# Side-chain choices in a minibinder against TsaE

The target was the tRNA threonylcarbamoyladenosine biosynthesis protein TsaE from Syntrophomonadaceae.

Target sequence: MDLIINSEEEMLALGKHMASLLEADDVVYLMGELGVGKTTLVRGIARARGYNGRVTSPTFTLMNIYEVDPPLYHFDFYRLETGDTFDLGLEDYLERKGISLIEWPNLTDQSLPAEALLVTISLLYDDYELARCVQITARGAKYEKKLEGLMQFVHSGHR

Starting binder sequence: LRPWEKKYQKQNIKTKWLQLEFYQSKDLEEKKRLAKEVIKELKIDLQLLQNIIDSGEASEEELKEHKEVYEELEKDLIYWKQQKKEVEAEIAQ

Here is the predicted structure of the unmutated complex.
Amino acid sequence: MDLIINSEEEMLALGKHMASLLEADDVVYLMGELGVGKTTLVRGIARARGYNGRVTSPTFTLMNIYEVDPPLYHFDFYRLETGDTFDLGLEDYLERKGISLIEWPNLTDQSLPAEALLVTISLLYDDYELARCVQITARGAKYEKKLEGLMQFVHSGHR
Amino acid sequence: LRPWEKKYQKQNIKTKWLQLEFYQSKDLEEKKRLAKEVIKELKIDLQLLQNIIDSGEASEEELKEHKEVYEELEKDLIYWKQQKKEVEAEIAQ
């Protein structure tokens, strides 16, 4: 599934649609360069799930918890190297009945869940002021069904 | 991550999970116990970060970031001491 996102408001709206399909123990991987909109998408998800606080990238802190039901676990693995997720025991925390939103995943890391929604955000025309290309893919039958539901929202014009 | 960064991050993650457990609990005695544990673990977070700051191993830019996080943890400690008092008052009611 490929989308063109033309504004911050459209990115937040995508987050709202995703939030309606996400459930406890779901995992979303967020990929793309700094400033492309990964954290904006997380903010859209968090707001739609009832979180009214500040949503910022947790790069130094590694993880923020947004206390909604189910809780949102917002990770940023930018600083992590091979083996760090295992050494920190993060895999144990990813199964704690929340929704995990992971920026900068290492997708070859076997300690991370293999099944997830995968979101890649890139600049259209290499310009931060212009549109984004958002690619959403699924790994696992549960996530394939969620992706189909998201495609129906976009196709029906709920965006 | 460097070994001291891993040690700090493991500890800080533990502290954050205890905070979440506090918010999810509906039992006032459990919330009191959890608030007490959060206070204990925040003090450990502060000590680990203070050791890093004092080590002289951080770059000037890293040191600035560490000091900012230290100040945020100090504010969190004050906040959680107040949370514990509020739970104690609610129990006494």

All structures and binding outcomes here were predicted by computation, not measured.

## Step 1: Q9F+L20I

With Q9F+L20I, the binder's predicted affinity fell. In helix 1, F9 lay against target F60, T61 and L62 but could not reproduce glutamine's hydrogen bond to the F60 backbone. I20 still touched target I65 and Y73 but missed P71. Either loss may have mattered, and the starting design remained the template.

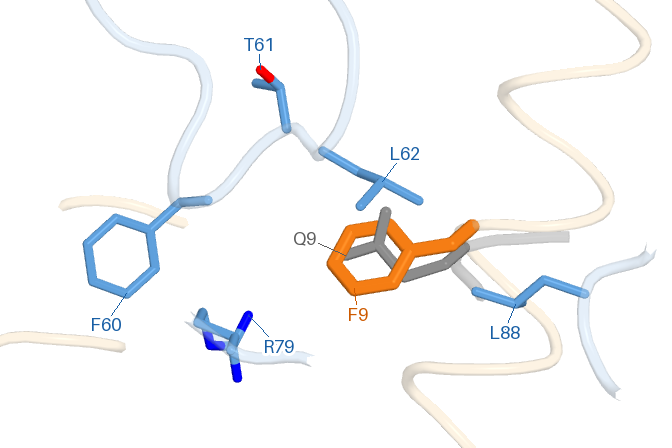
Q9F near target F60, T61 and L62, with the old side chain gray, the new one orange and target residues blue. Throughout, dashed lines are the polar contacts of just the one model drawn; the text goes by what most predictions agree on, which may be fewer bonds.

## Step 2: K10M+L20H

When K10M+L20H was present, the binder's modelled hold tightened. M10, in helix 1, met target L88 as lysine had, but without placing a charge beside that nonpolar residue. H20 kept contact with target I65 and P71, left Y73 and hydrogen-bonded to E67. Both changes plausibly helped, and the pair entered the template.

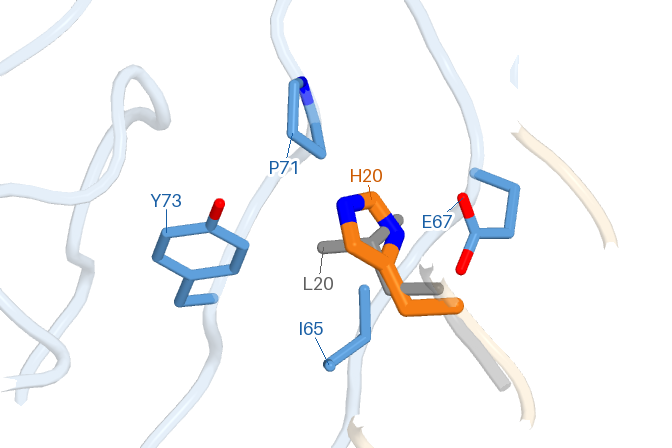
L20H beside target I65, E67, P71 and Y73.

## Step 3: L1T+Q9I

Introducing L1T+Q9I left predicted affinity about the same. At the binder's N-terminus, T1 exchanged leucine's packing for hydrogen bonds to target E81, D84 and the R79 backbone. I9 lost the bond to the target's F60 backbone but touched L88 as well as L62. Gains and losses may have cancelled, and the template was kept.

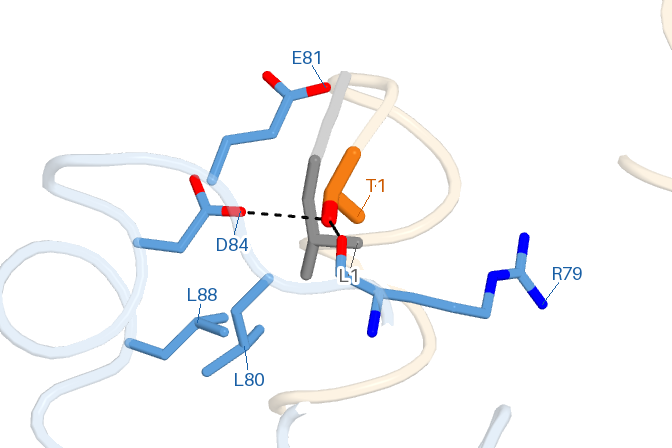
L1T beside target R79, L80, E81 and D84.

## Step 4: K16V+H20Y

The binder was altered by K16V+H20Y, and its computed grip loosened greatly. K16, in helix 1, had hydrogen-bonded to the target backbone at T61 and M63, whereas valine offered only nonpolar contact with M63 and I65. Y20 kept histidine's neighbours but not its bond to target E67. Packing alone seemed a poor substitute for these polar links, and neither mutation was retained.

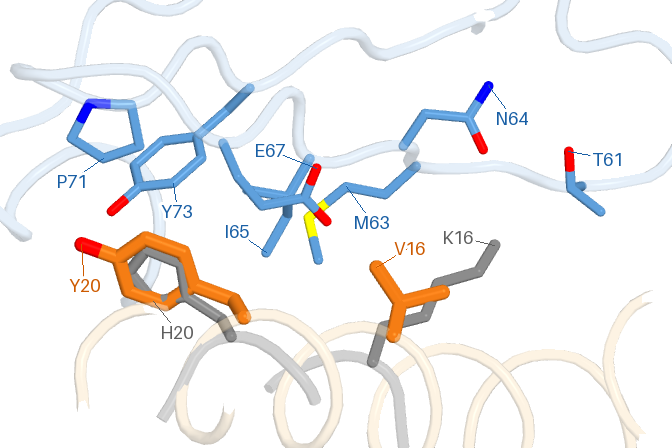
K16V and H20Y with target T61, M63, I65, E67 and P71.

## Step 5: I13H+E65W

Relative to the template, I13H+E65W lowered predicted affinity. H13, in helix 1, gained a hydrogen bond to the target's T61 backbone but lost isoleucine's contact with Y93. In helix 3, W65 rested against target F60 and R79 without glutamate's salt bridge to the arginine. Binder E5 paired with R79 instead, apparently without making up the loss. The template stood.

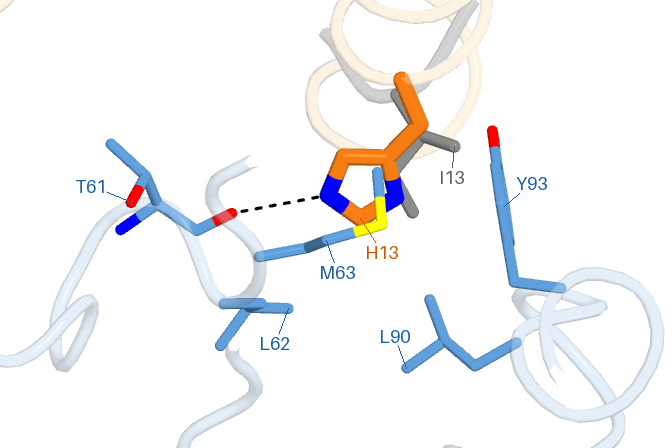
I13H among target T61, M63 and Y93.

## Step 6: Q9F+W17M

The modelled interaction between the target and the Q9F+W17M variant suffered. F9 again gave up the bond to the target's F60 backbone. W17, in helix 1, had spanned target I65, Y73, Y93 and R96, while the slimmer methionine reached only Y93 and R96. A broad ring probably suited this surface better. Both mutations were discarded.

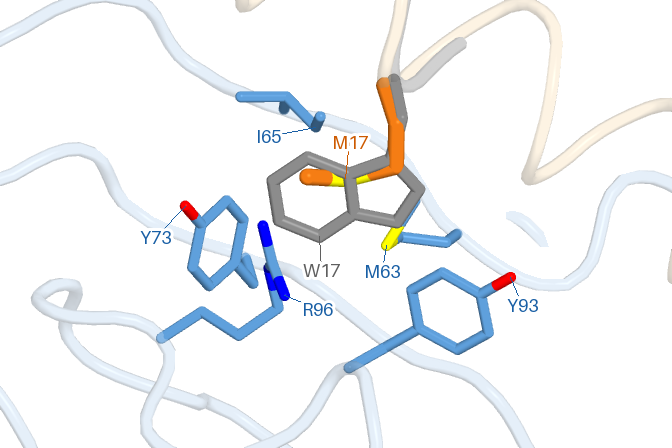
W17M facing target I65, Y73, Y93 and R96.

## Step 7: K6R+E62D

With K6R+E62D, predicted affinity rose. R6, in helix 1, kept the salt bridge to target D84, lost the one to D87 and settled against L88. In helix 3, E62 had made no lasting contact, but the shorter D62 formed a salt bridge with target R79. These gains seemingly outweighed the contacts that binder L1 lost, and both mutations joined the template.

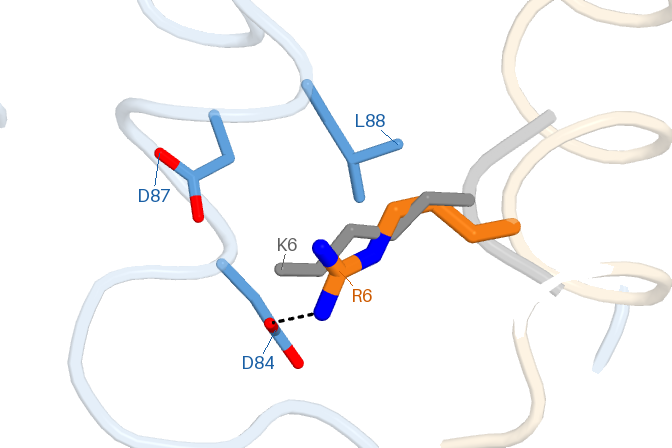
K6R beside target D84, D87 and L88.

## Step 8: N12L+E65Y

Once N12L+E65Y was present, the binder's predicted hold loosened sharply. L12, in helix 1, pressed against target T61, which asparagine had only grazed. Y65 stayed on target F60 but could not form the salt bridge to R79, and binder E5 and Y8 lost contact with F60. The added nonpolar surface apparently did not repay these losses, so the template was unchanged.

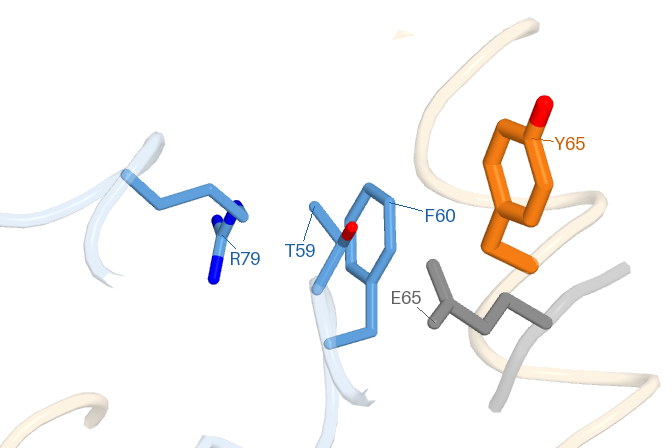
E65Y near target T59, F60 and R79.

## Step 9: I13Q+L49F

Introducing I13Q+L49F greatly decreased computed affinity. I13 had nestled among target L62, M63 and Y93, whereas glutamine touched only L90. In helix 2, F49 met target F60 just as leucine had. As in step 5, a polar residue at position 13 seemed ill suited to a hydrophobic patch, although neither step isolated it. The pair was dropped.

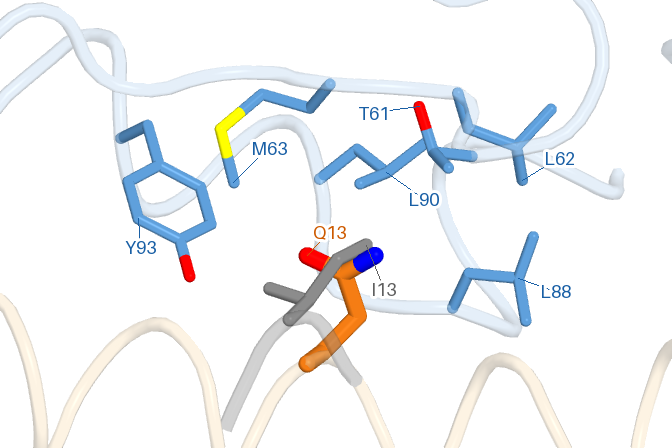
I13Q among target L62, M63, L90 and Y93.

## Step 10: R2K+Y8F

The binder was altered by R2K+Y8F, both in helix 1, and its predicted grip tightened. R2 had lacked a stable partner, while K2 formed a salt bridge with target E81. F8 preserved the ring contact with target F60, so the contacts did not explain any effect of removing the hydroxyl. Both mutations were carried into the template.

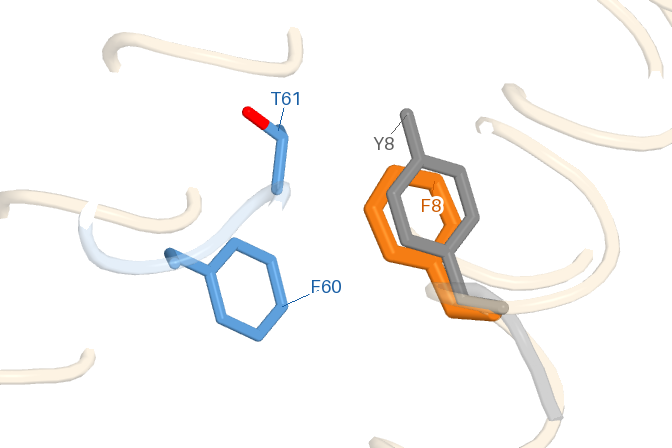
Y8F beside target F60 and T61.

## Step 11: N12Q+E65R

Against the new template, N12Q+E65R lowered predicted affinity steeply. Q12, like asparagine, only brushed target T61. E65 had lain against target F60, hydrogen-bonded to its backbone and paired with R79, but R65 kept just a glancing contact with F60. Reversing the charge near a target arginine was the likelier cause. Neither mutation was kept.

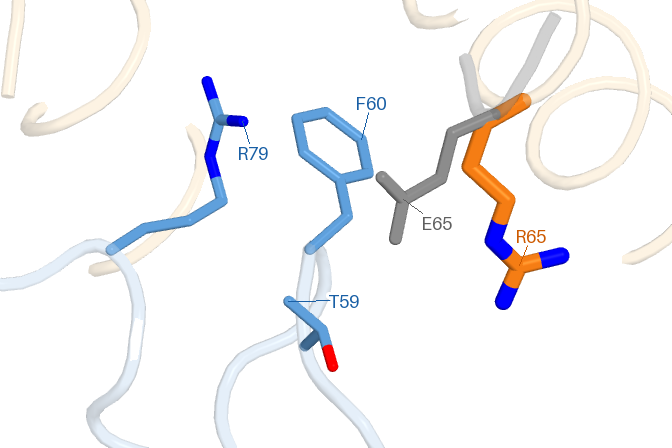
E65R near target T59, F60 and R79.

## Step 12: L49E+E65L

The computed interaction of the L49E+E65L variant with the target weakened. The charged E49 scarcely reached target F60, against which leucine had rested. L65 still touched that ring but could neither bond to its backbone nor pair with target R79. Exchanging the acidic and nonpolar residues seemingly suited neither site, and the template remained.

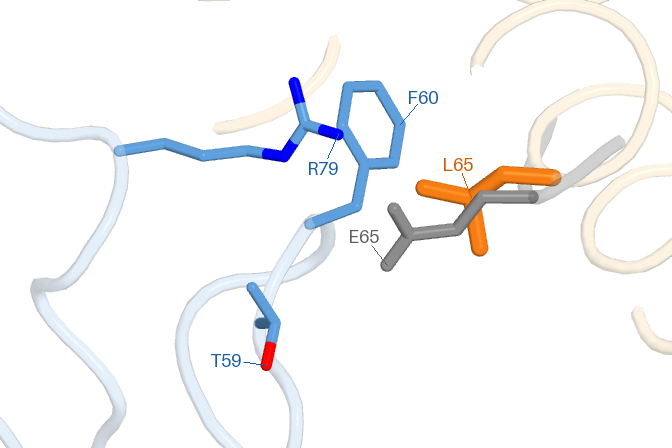
E65L near target T59, F60 and R79.

## Step 13: K16R+E65H

With K16R+E65H, predicted affinity fell. R16 conserved the charge and the contacts with target M63, yet lost lysine's hydrogen bonds to T61 and N64, perhaps because its wider tip fitted less well. H65 made no persistent contact with the target. Either change could have been responsible, and both were set aside.

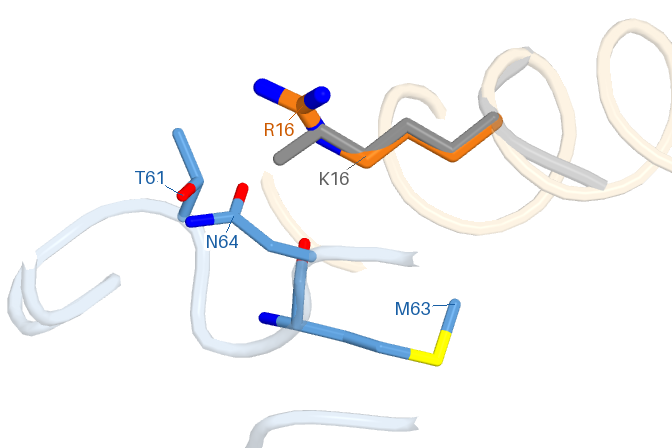
K16R beside target T61, M63 and N64.

## Step 14: Y23N+V38I

When Y23N+V38I was present, the binder's modelled hold stayed about level. N23, in helix 1, kept tyrosine's contact with target E67 and added a hydrogen bond, with no evident net benefit. Position 38, in helix 2, did not steadily engage the target as either valine or isoleucine. The template was retained.

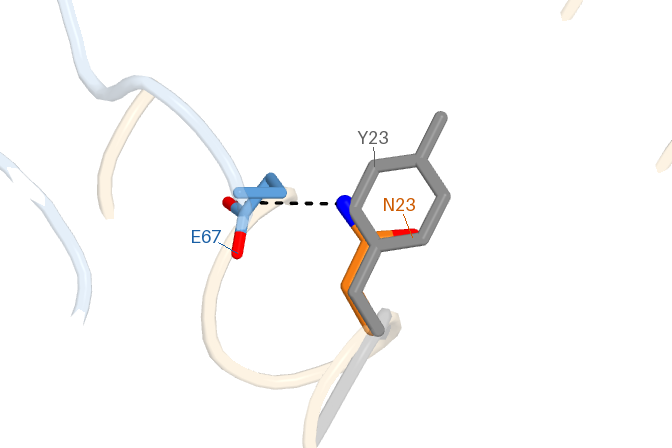
Y23N beside target E67.

## Step 15: Q9W+D62Q

Introducing Q9W+D62Q markedly decreased predicted affinity. W9 kept a bond to the target's F60 backbone and extended beyond L62 to R79, L80 and L88. The neutral Q62 lost the salt bridge to target R79, and binder K2 parted from target E81. The missing charge, disturbance by the bulky ring, or both may have outweighed the extra packing. The pair was not adopted.

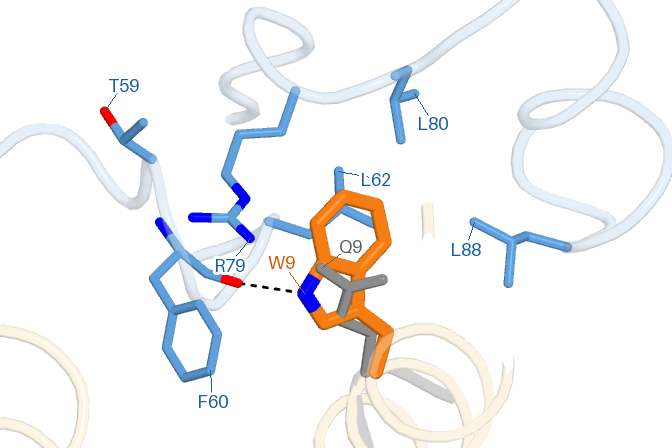
Q9W among target F60, L62, R79, L80 and L88.

## What the predictions favored

The best design was the template from step 10. It carried R2K+K6R+Y8F+K10M+L20H+E62D and was predicted to bind far better than the start, with a confidently modelled interface.

Final binder sequence: LKPWERKFQMQNIKTKWLQHEFYQSKDLEEKKRLAKEVIKELKIDLQLLQNIIDSGEASEEDLKEHKEVYEELEKDLIYWKQQKKEVEAEIAQ

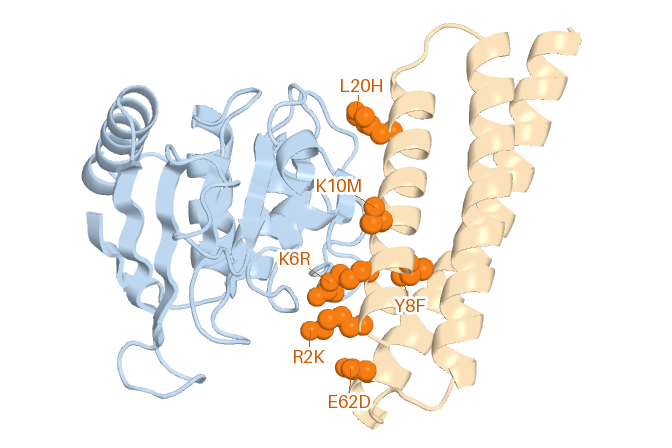
The final complex, with the target pale blue, the binder pale orange and side chains that differ from the start as orange spheres.

Because mutations came in pairs, the preferences of single positions remained inferences. The predictions favored a nonpolar core: binder I13 against target L62, M63 and Y93, a broad W17 beside it, M10 on target L88, and F8 and L49 around target F60. They also favored hydrogen-bond donors, with binder K16 reaching target T61, M63 and N64, and binder H20 reaching target E67. Complementary charges completed the interface, as binder K2 and R6 met target E81 and D84, while binder D62 and E65 shared target R79.

The changes to avoid, by these predictions, were aromatic residues in place of binder Q9, polar residues at position 13, and replacement of K16 or E65. Every variant lacking that glutamate fared worse, whether its substitute was aromatic, aliphatic or basic.